Designing a nanobody against a Streptomyces PDZ domain-containing protein

The site on this PDZ domain-containing protein from Streptomyces sp. MZ04 posed a mixed chemical problem. Its strands and loops set positively charged arginine and lysine beside nonpolar leucine, alanine and phenylalanine, and covering such a surface means compensating any charged group that loses its water. All structures and binding effects described here came from computational models, and none was an experimental finding.

Target sequence: MARPALGVEAVDAPGGPGALLVGVHSPGPGHTAGLVRGDVLLAFGKTRIGSAKGLAAAVAAAEPGRSVTLTVRHESGDRQFLSATPGFVT

Starting nanobody sequence: QVQLVESGGGLVQSGDSLRLSCTASGRISFLDYVGWYRQAPGKRRELVADIDDGGGTVYADSVKGRFTISRDNTKDTVYLQMNSLKPEDTAVYYCNALSIEGPGQYWGKGTQVTVSS

Predicted starting complex, target first:
Amino acid sequence: MARPALGVEAVDAPGGPGALLVGVHSPGPGHTAGLVRGDVLLAFGKTRIGSAKGLAAAVAAAEPGRSVTLTVRHESGDRQFLSATPGFVT
Amino acid sequence: QVQLVESGGGLVQSGDSLRLSCTASGRISFLDYVGWYRQAPGKRRELVADIDDGGGTVYADSVKGRFTISRDNTKDTVYLQMNSLKPEDTAVYYCNALSIEGPGQYWGKGTQVTVSS
């Protein structure tokens, strides 16, 4: 049974909404999409991400192999849209 | 399309205050994030302050306690109150807005802030 995965480790973003990435597995869908450690994930598709738990839930609800737009704020403060395709885990 | 217009920049002395405004014009849309960025000559643009549609805020460490971002949805305007200004705050200040739904990211043309010692 395959489960969707983004290949990231996250905690709640300090001082604001979002999921702070503390790890990005390489290889993996997050790494391929351009996610790096220190990014704050603000949205997964059209779902606003307020916490690490919220990110995990949004990823779990995704269809593996289907592209999704990520909204991130980089450590520099710049915001970007990225495209990720969540993978499978067993 | 969202157009962003900044105002309130100028030349001031160290220790003074200024208030910047960023007004959305053209298409009216719900913006998820609106923030202020600044760029000094020869430096990279950096985030100063950001506010989301729920009132959550983020500040650069260099401005915490001195700058306050706020949002007035009735005027489609975001403000940056800048107190205790320092020469290091001298930069062009840009408004930036982001819509998750659109999706889209929009920039203003910037307003100059110059702080003399």

Numbering runs sequentially along each chain, without an antibody scheme, and residues belong to the binder unless labelled as the target's. All three binding loops (CDR1, CDR2 and CDR3) initially met the target, as did the framework. Each step was compared with the best design so far, called the working design.

Step 1. In p.Gly35Tyr/p.Ser99Gly/p.Gly104Asp, the replaced CDR1 glycine had grazed target Arg79, and both CDR3 residues had grazed target Phe81. Should the binder carry these changes, its affinity was predicted to fall sharply. No reliable binding arrangement emerged. Tyrosine may have crowded the interface, though any of the changes could have been responsible.

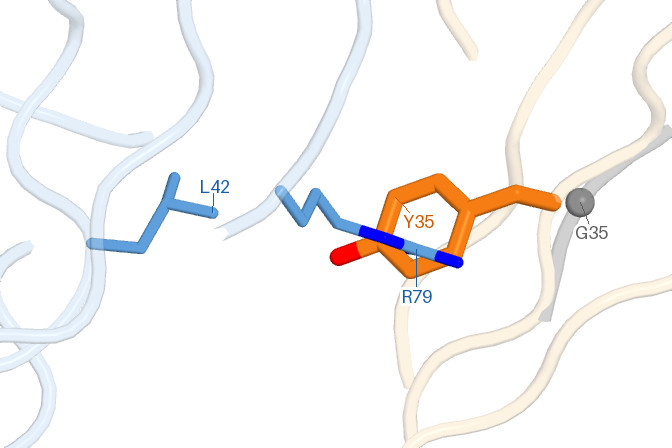
The p.Gly35Tyr change, overlaid on the earlier design's pose near target Leu42 and Arg79, with old side chains gray, new ones orange and target residues blue. Dashes in these pictures mark polar contacts in a single prediction; the text goes by what most predictions agree on, which may be fewer bonds.

Step 2. Before p.Asp32Glu/p.Leu98Pro, Asp32 in CDR1 formed a salt bridge with target Arg48, and Leu98 in CDR3 rested against target Thr71, Arg79 and Phe81. With this pair, the binder was expected to bind far less avidly. It could not be placed with confidence. Proline plausibly removed packing and distorted the backbone, but its effect was not isolated.

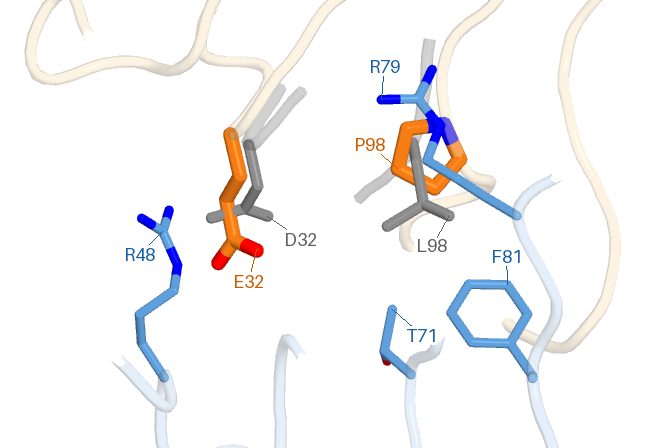
The p.Asp32Glu/p.Leu98Pro changes, overlaid on the earlier pose, with target Arg48, Thr71, Arg79 and Phe81.

Step 3. The pair p.Asp52Tyr/p.Ser99Tyr replaced a CDR2 aspartate that brushed target Pro17 and Arg48, and the serine near target Phe81. Set against the working design, this variant was modelled as a roughly equivalent binder and was not kept. Tyr52 and Tyr33 gained packing against target Pro17, while Tyr99 stayed peripheral. Tyr33 lost target Arg48 and Glu101 lost its salt bridge to target Lys46, so gains and losses perhaps cancelled.

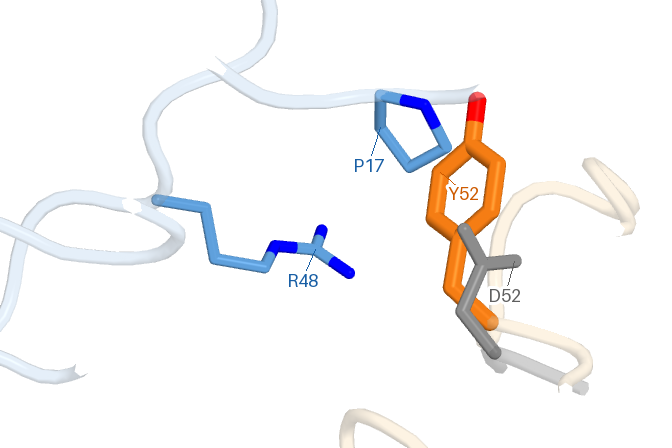
The p.Asp52Tyr change with target Pro17 and Arg48.

Step 4. In p.Asp50Glu/p.Leu98Gly, the CDR2 aspartate had bridged target Arg73 and Arg79, and the leucine had covered target Thr71, Arg79 and Phe81. Due to these changes, the predicted interaction was severely undermined. No dependable complex resulted. Removing the leucine side chain was a plausible cause, although the longer acid might also have fitted poorly.

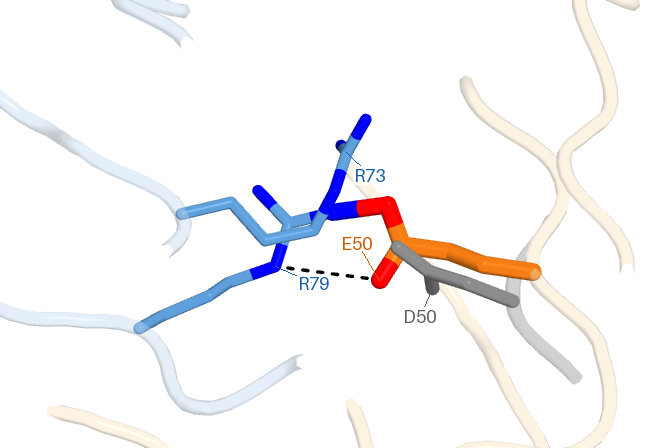
The p.Asp50Glu change with target Arg73 and Arg79.

Step 5. Within CDR3, p.Ala97Gly/p.Pro103Glu replaced an alanine that skimmed target Arg79 and a proline lying against target Phe81. If tested, the variant was expected to come out ahead, and it became the working design. Glu103 packed against and hydrogen-bonded to target Thr69, and Gln105 settled against target Arg79, though Tyr33 lost target Arg48. The new polar contact may have helped, as may a backbone adjustment allowed by Gly97.

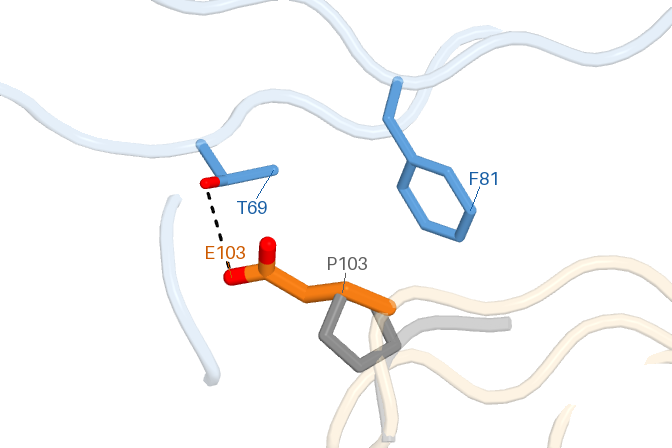
The p.Pro103Glu change with target Thr69 and Phe81.

Step 6. The CDR2 change p.Asp53Ser replaced an acid paired with target Arg48. Should the binder carry it, affinity was predicted to hold about steady, and the working design kept aspartate. Serine hydrogen-bonded to the same arginine, suggesting that a neutral polar partner sufficed here.

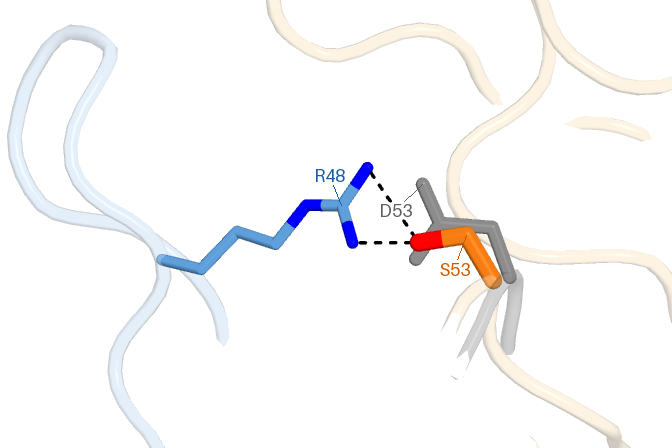
The p.Asp53Ser change with target Arg48.

Step 7. Before p.Tyr33Ser/p.Gly97Arg, the CDR1 tyrosine leaned on target Leu42, and the glycine scarcely reached target Arg79. With both changes, the binder was expected to bind much less avidly. Ser33 hydrogen-bonded to target Arg79 and Arg97 made little contact, while Ile100 lost its packing against target Lys46. Losing the ring, adding positive charge near an arginine, or both could have explained this.

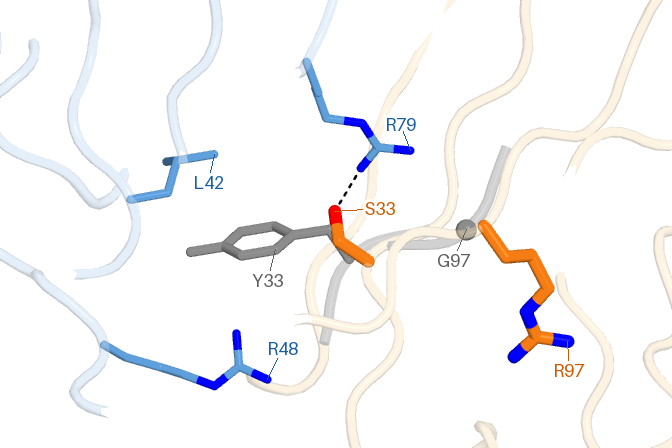
The p.Tyr33Ser/p.Gly97Arg changes with target Leu42, Arg48 and Arg79.

Step 8. The single change p.Tyr33Arg replaced that same ring on target Leu42. Set against the working design, the variant was a far weaker binder in the prediction. Its placement was uncertain, but arginine probably suited neither the nonpolar leucine nor the target's nearby positive charges.

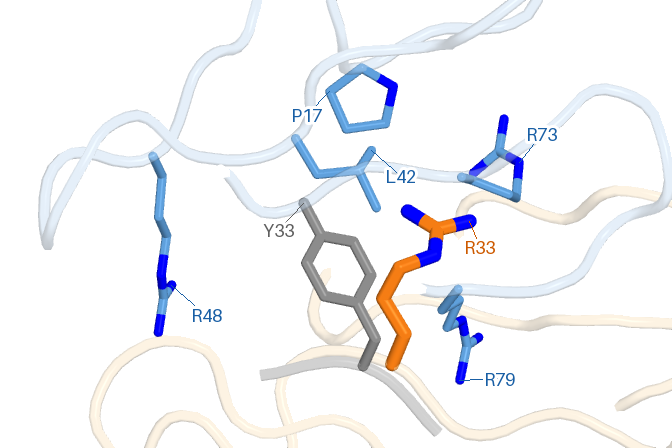
The p.Tyr33Arg change with target Pro17, Leu42, Arg48, Arg73 and Arg79.

Step 9. In CDR2, p.Thr57His altered a residue in glancing contact with target Gly15 and Gly16. The computed interaction was essentially undisturbed by the change, which was not retained. Histidine stayed equally marginal, suggesting that this position contributed little.

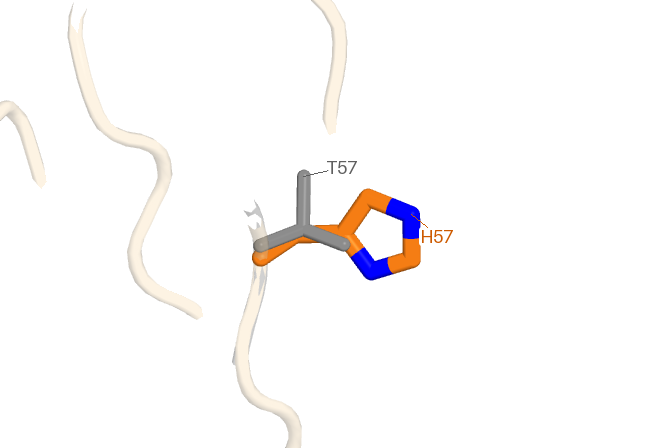
The p.Thr57His change, with no target residue close enough to draw.

Step 10. The change p.Tyr33Phe removed only the hydroxyl from the ring against target Leu42. If tested, this variant was predicted to finish ahead of the working design, and it was carried forward. Phe33 packed against both target Leu42 and Arg48. Together with the serine and arginine results, this suggested a preference for a nonpolar ring, perhaps because it avoided the cost of stripping water from a polar group.

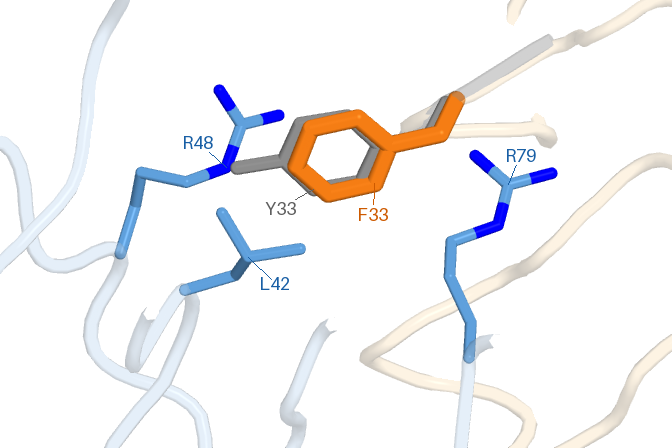
The p.Tyr33Phe change with target Leu42, Arg48 and Arg79.

Step 11. The set p.Phe33Tyr/p.Gly35Phe/p.Leu98Pro altered the ring on target Leu42 and Arg48, the glycine near target Arg79, and the leucine on target Thr71, Arg79 and Phe81. Should the binder carry all three, its affinity was expected to fall steeply. No trustworthy arrangement was found. The set reversed step 10 and repeated two earlier suspects, bulk at position 35 and proline at 98, without separating them.

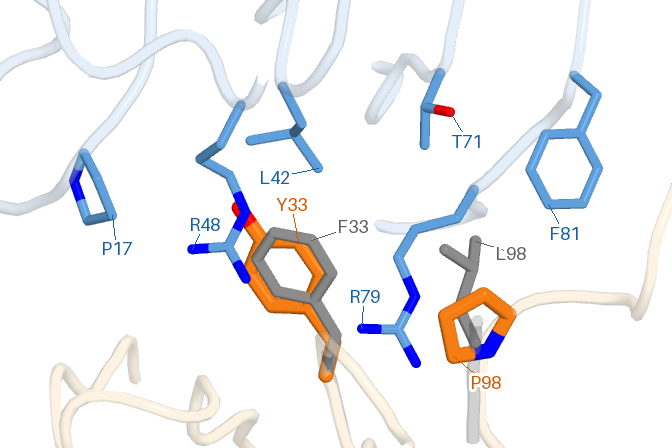
The p.Phe33Tyr/p.Leu98Pro changes, overlaid on the earlier pose, with target Pro17, Leu42, Arg48, Thr71, Arg79 and Phe81.

Step 12. Before p.Asp50Tyr/p.Glu103Phe, Asp50 paired with target Arg79, and Glu103 packed against and hydrogen-bonded to target Thr69. With these aromatics, the binder was predicted to bind far less avidly. New contacts could not be assigned reliably. Trading a salt bridge for a bulky ring was a likely cost, and step 4 had also disturbed Asp50.

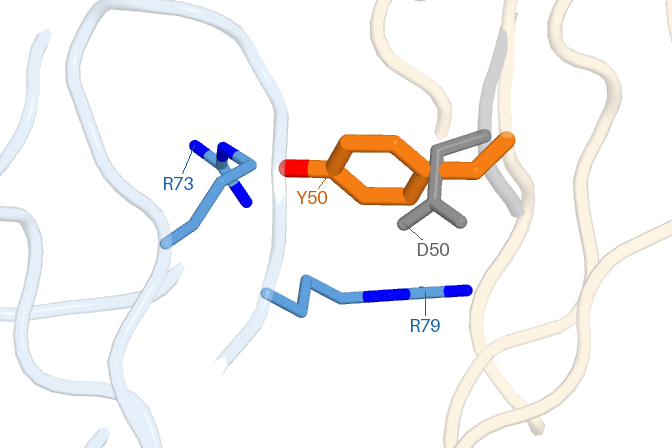
The p.Asp50Tyr change, overlaid on the earlier pose, with target Arg73 and Arg79.

Step 13. The set p.Asp52Tyr/p.Glu103Phe/p.Gly104Ile replaced an aspartate by then bridging target Arg48, the glutamate on target Thr69, and the glycine brushing target Phe81. Against the working design, this was a roughly equivalent binder in the model and was not adopted. Tyr52 met target Pro17, while Phe103 spread across target Gly45, Lys46, Thr69 and Phe81. Ile104 remained peripheral, Gln105 gained target Phe81, and Phe33 lost target Arg48. Added packing apparently balanced the losses, and tolerance of Phe103 pointed toward p.Asp50Tyr as the trouble in step 12.

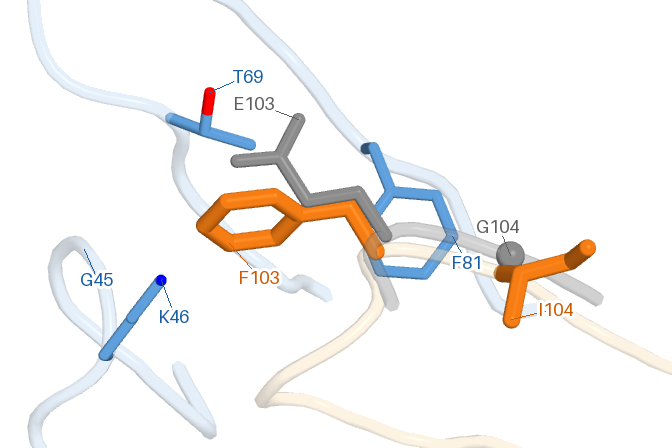
The p.Glu103Phe/p.Gly104Ile changes with target Gly45, Lys46, Thr69 and Phe81.

Step 14. Before p.Asp53Ser/p.Gly54Asp/p.Gly104Lys, Asp53 bridged target Arg48, its CDR2 neighbour Gly54 had no lasting contact, and Gly104 grazed target Phe81. Due to these changes, the predicted interaction was reinforced, and all three entered the working design. Ser53 hydrogen-bonded to target Arg48, Asp54 formed a salt bridge with it, and Val58 gained packing against target Arg73. Since Ser53 alone had been neutral and Lys104 hardly engaged, Asp54 seemed the likeliest contributor, though it was never tried alone.

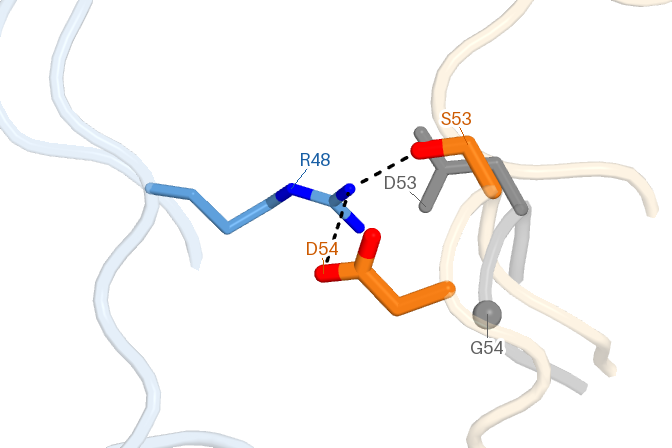
The p.Asp53Ser/p.Gly54Asp changes with target Arg48.

Step 15. The change p.Lys104Val put a branched, nonpolar residue where lysine had skimmed target Phe81. If tested, it was expected to come out about level with the working design, so lysine stayed. Valine made similarly slight contact, implying that the charge mattered little.

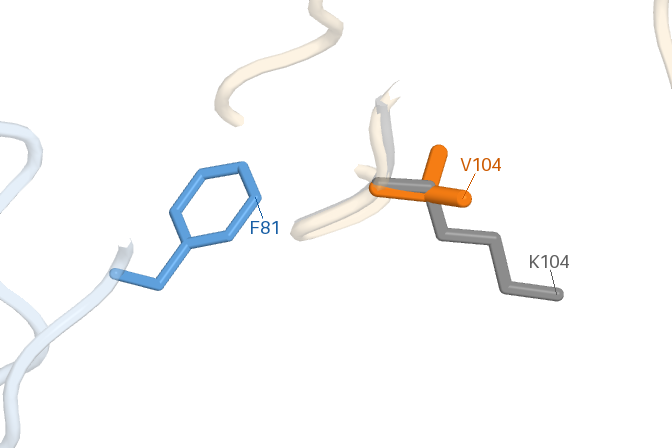
The p.Lys104Val change with target Phe81.

Step 16. In p.Lys104Met, a flexible, uncharged side chain replaced the same lysine near target Phe81. Should the binder carry it, affinity was predicted to stay much the same, and lysine again remained. Methionine also scarcely reached the target's ring, consistent with a position at the interface's edge.

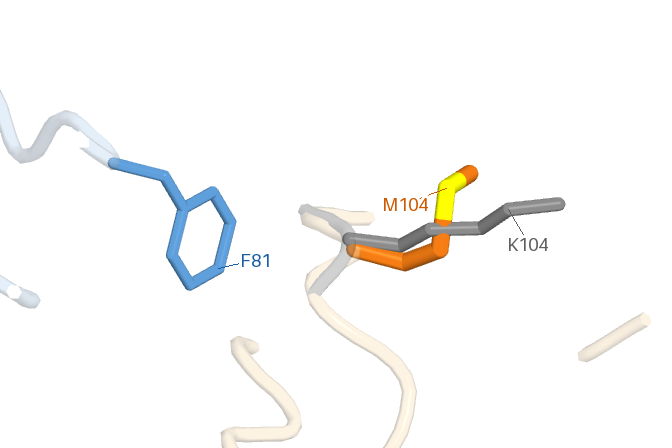
The p.Lys104Met change with target Phe81.

The best design overall came from step 14 and carried p.Tyr33Phe/p.Asp53Ser/p.Gly54Asp/p.Ala97Gly/p.Pro103Glu/p.Gly104Lys. It was predicted to bind far better than the start, with a confidently modelled interface.

Final sequence: QVQLVESGGGLVQSGDSLRLSCTASGRISFLDFVGWYRQAPGKRRELVADIDSDGGTVYADSVKGRFTISRDNTKDTVYLQMNSLKPEDTAVYYCNGLSIEGEKQYWGKGTQVTVSS

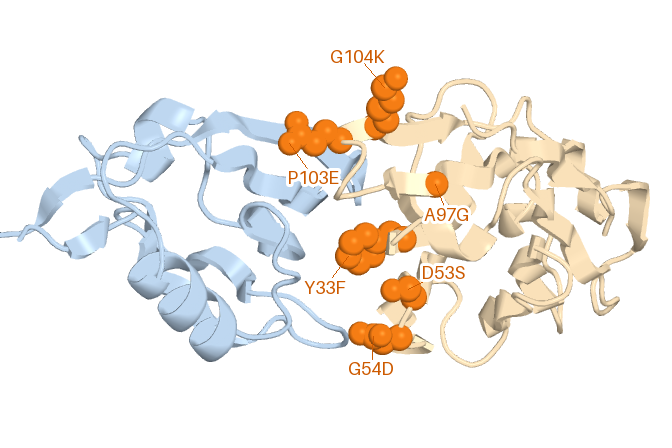
The whole final complex, with the target pale blue, the binder pale orange and side chains differing from the start as orange spheres.

The predictions favored acidic and polar partners for the target's arginines. Asp52, Ser53 and Asp54 surrounded target Arg48, while Asp50, Asn96 and Gln105 held target Arg79. They also favored nonpolar packing: Phe33 against target Leu42 and Arg48, Leu98 across target Thr71, Arg79 and Phe81, and the unvaried Ile100 against target Ala43, Lys46 and Arg48. Glu103 supplied a hydrogen bond to target Thr69, although phenylalanine was tolerated there in one combination. Framework Tyr37 and Arg45 engaged target Gly77 and Asp78, respectively, whereas positions 57 and 104 offered little.

The clearest thing to avoid was arginine at position 33. On evidence from combined changes only, the predictions also disfavored bulky rings at 35, serine at 33 paired with arginine at 97, replacing the short acid at 50, and exchanging Leu98 for proline or glycine.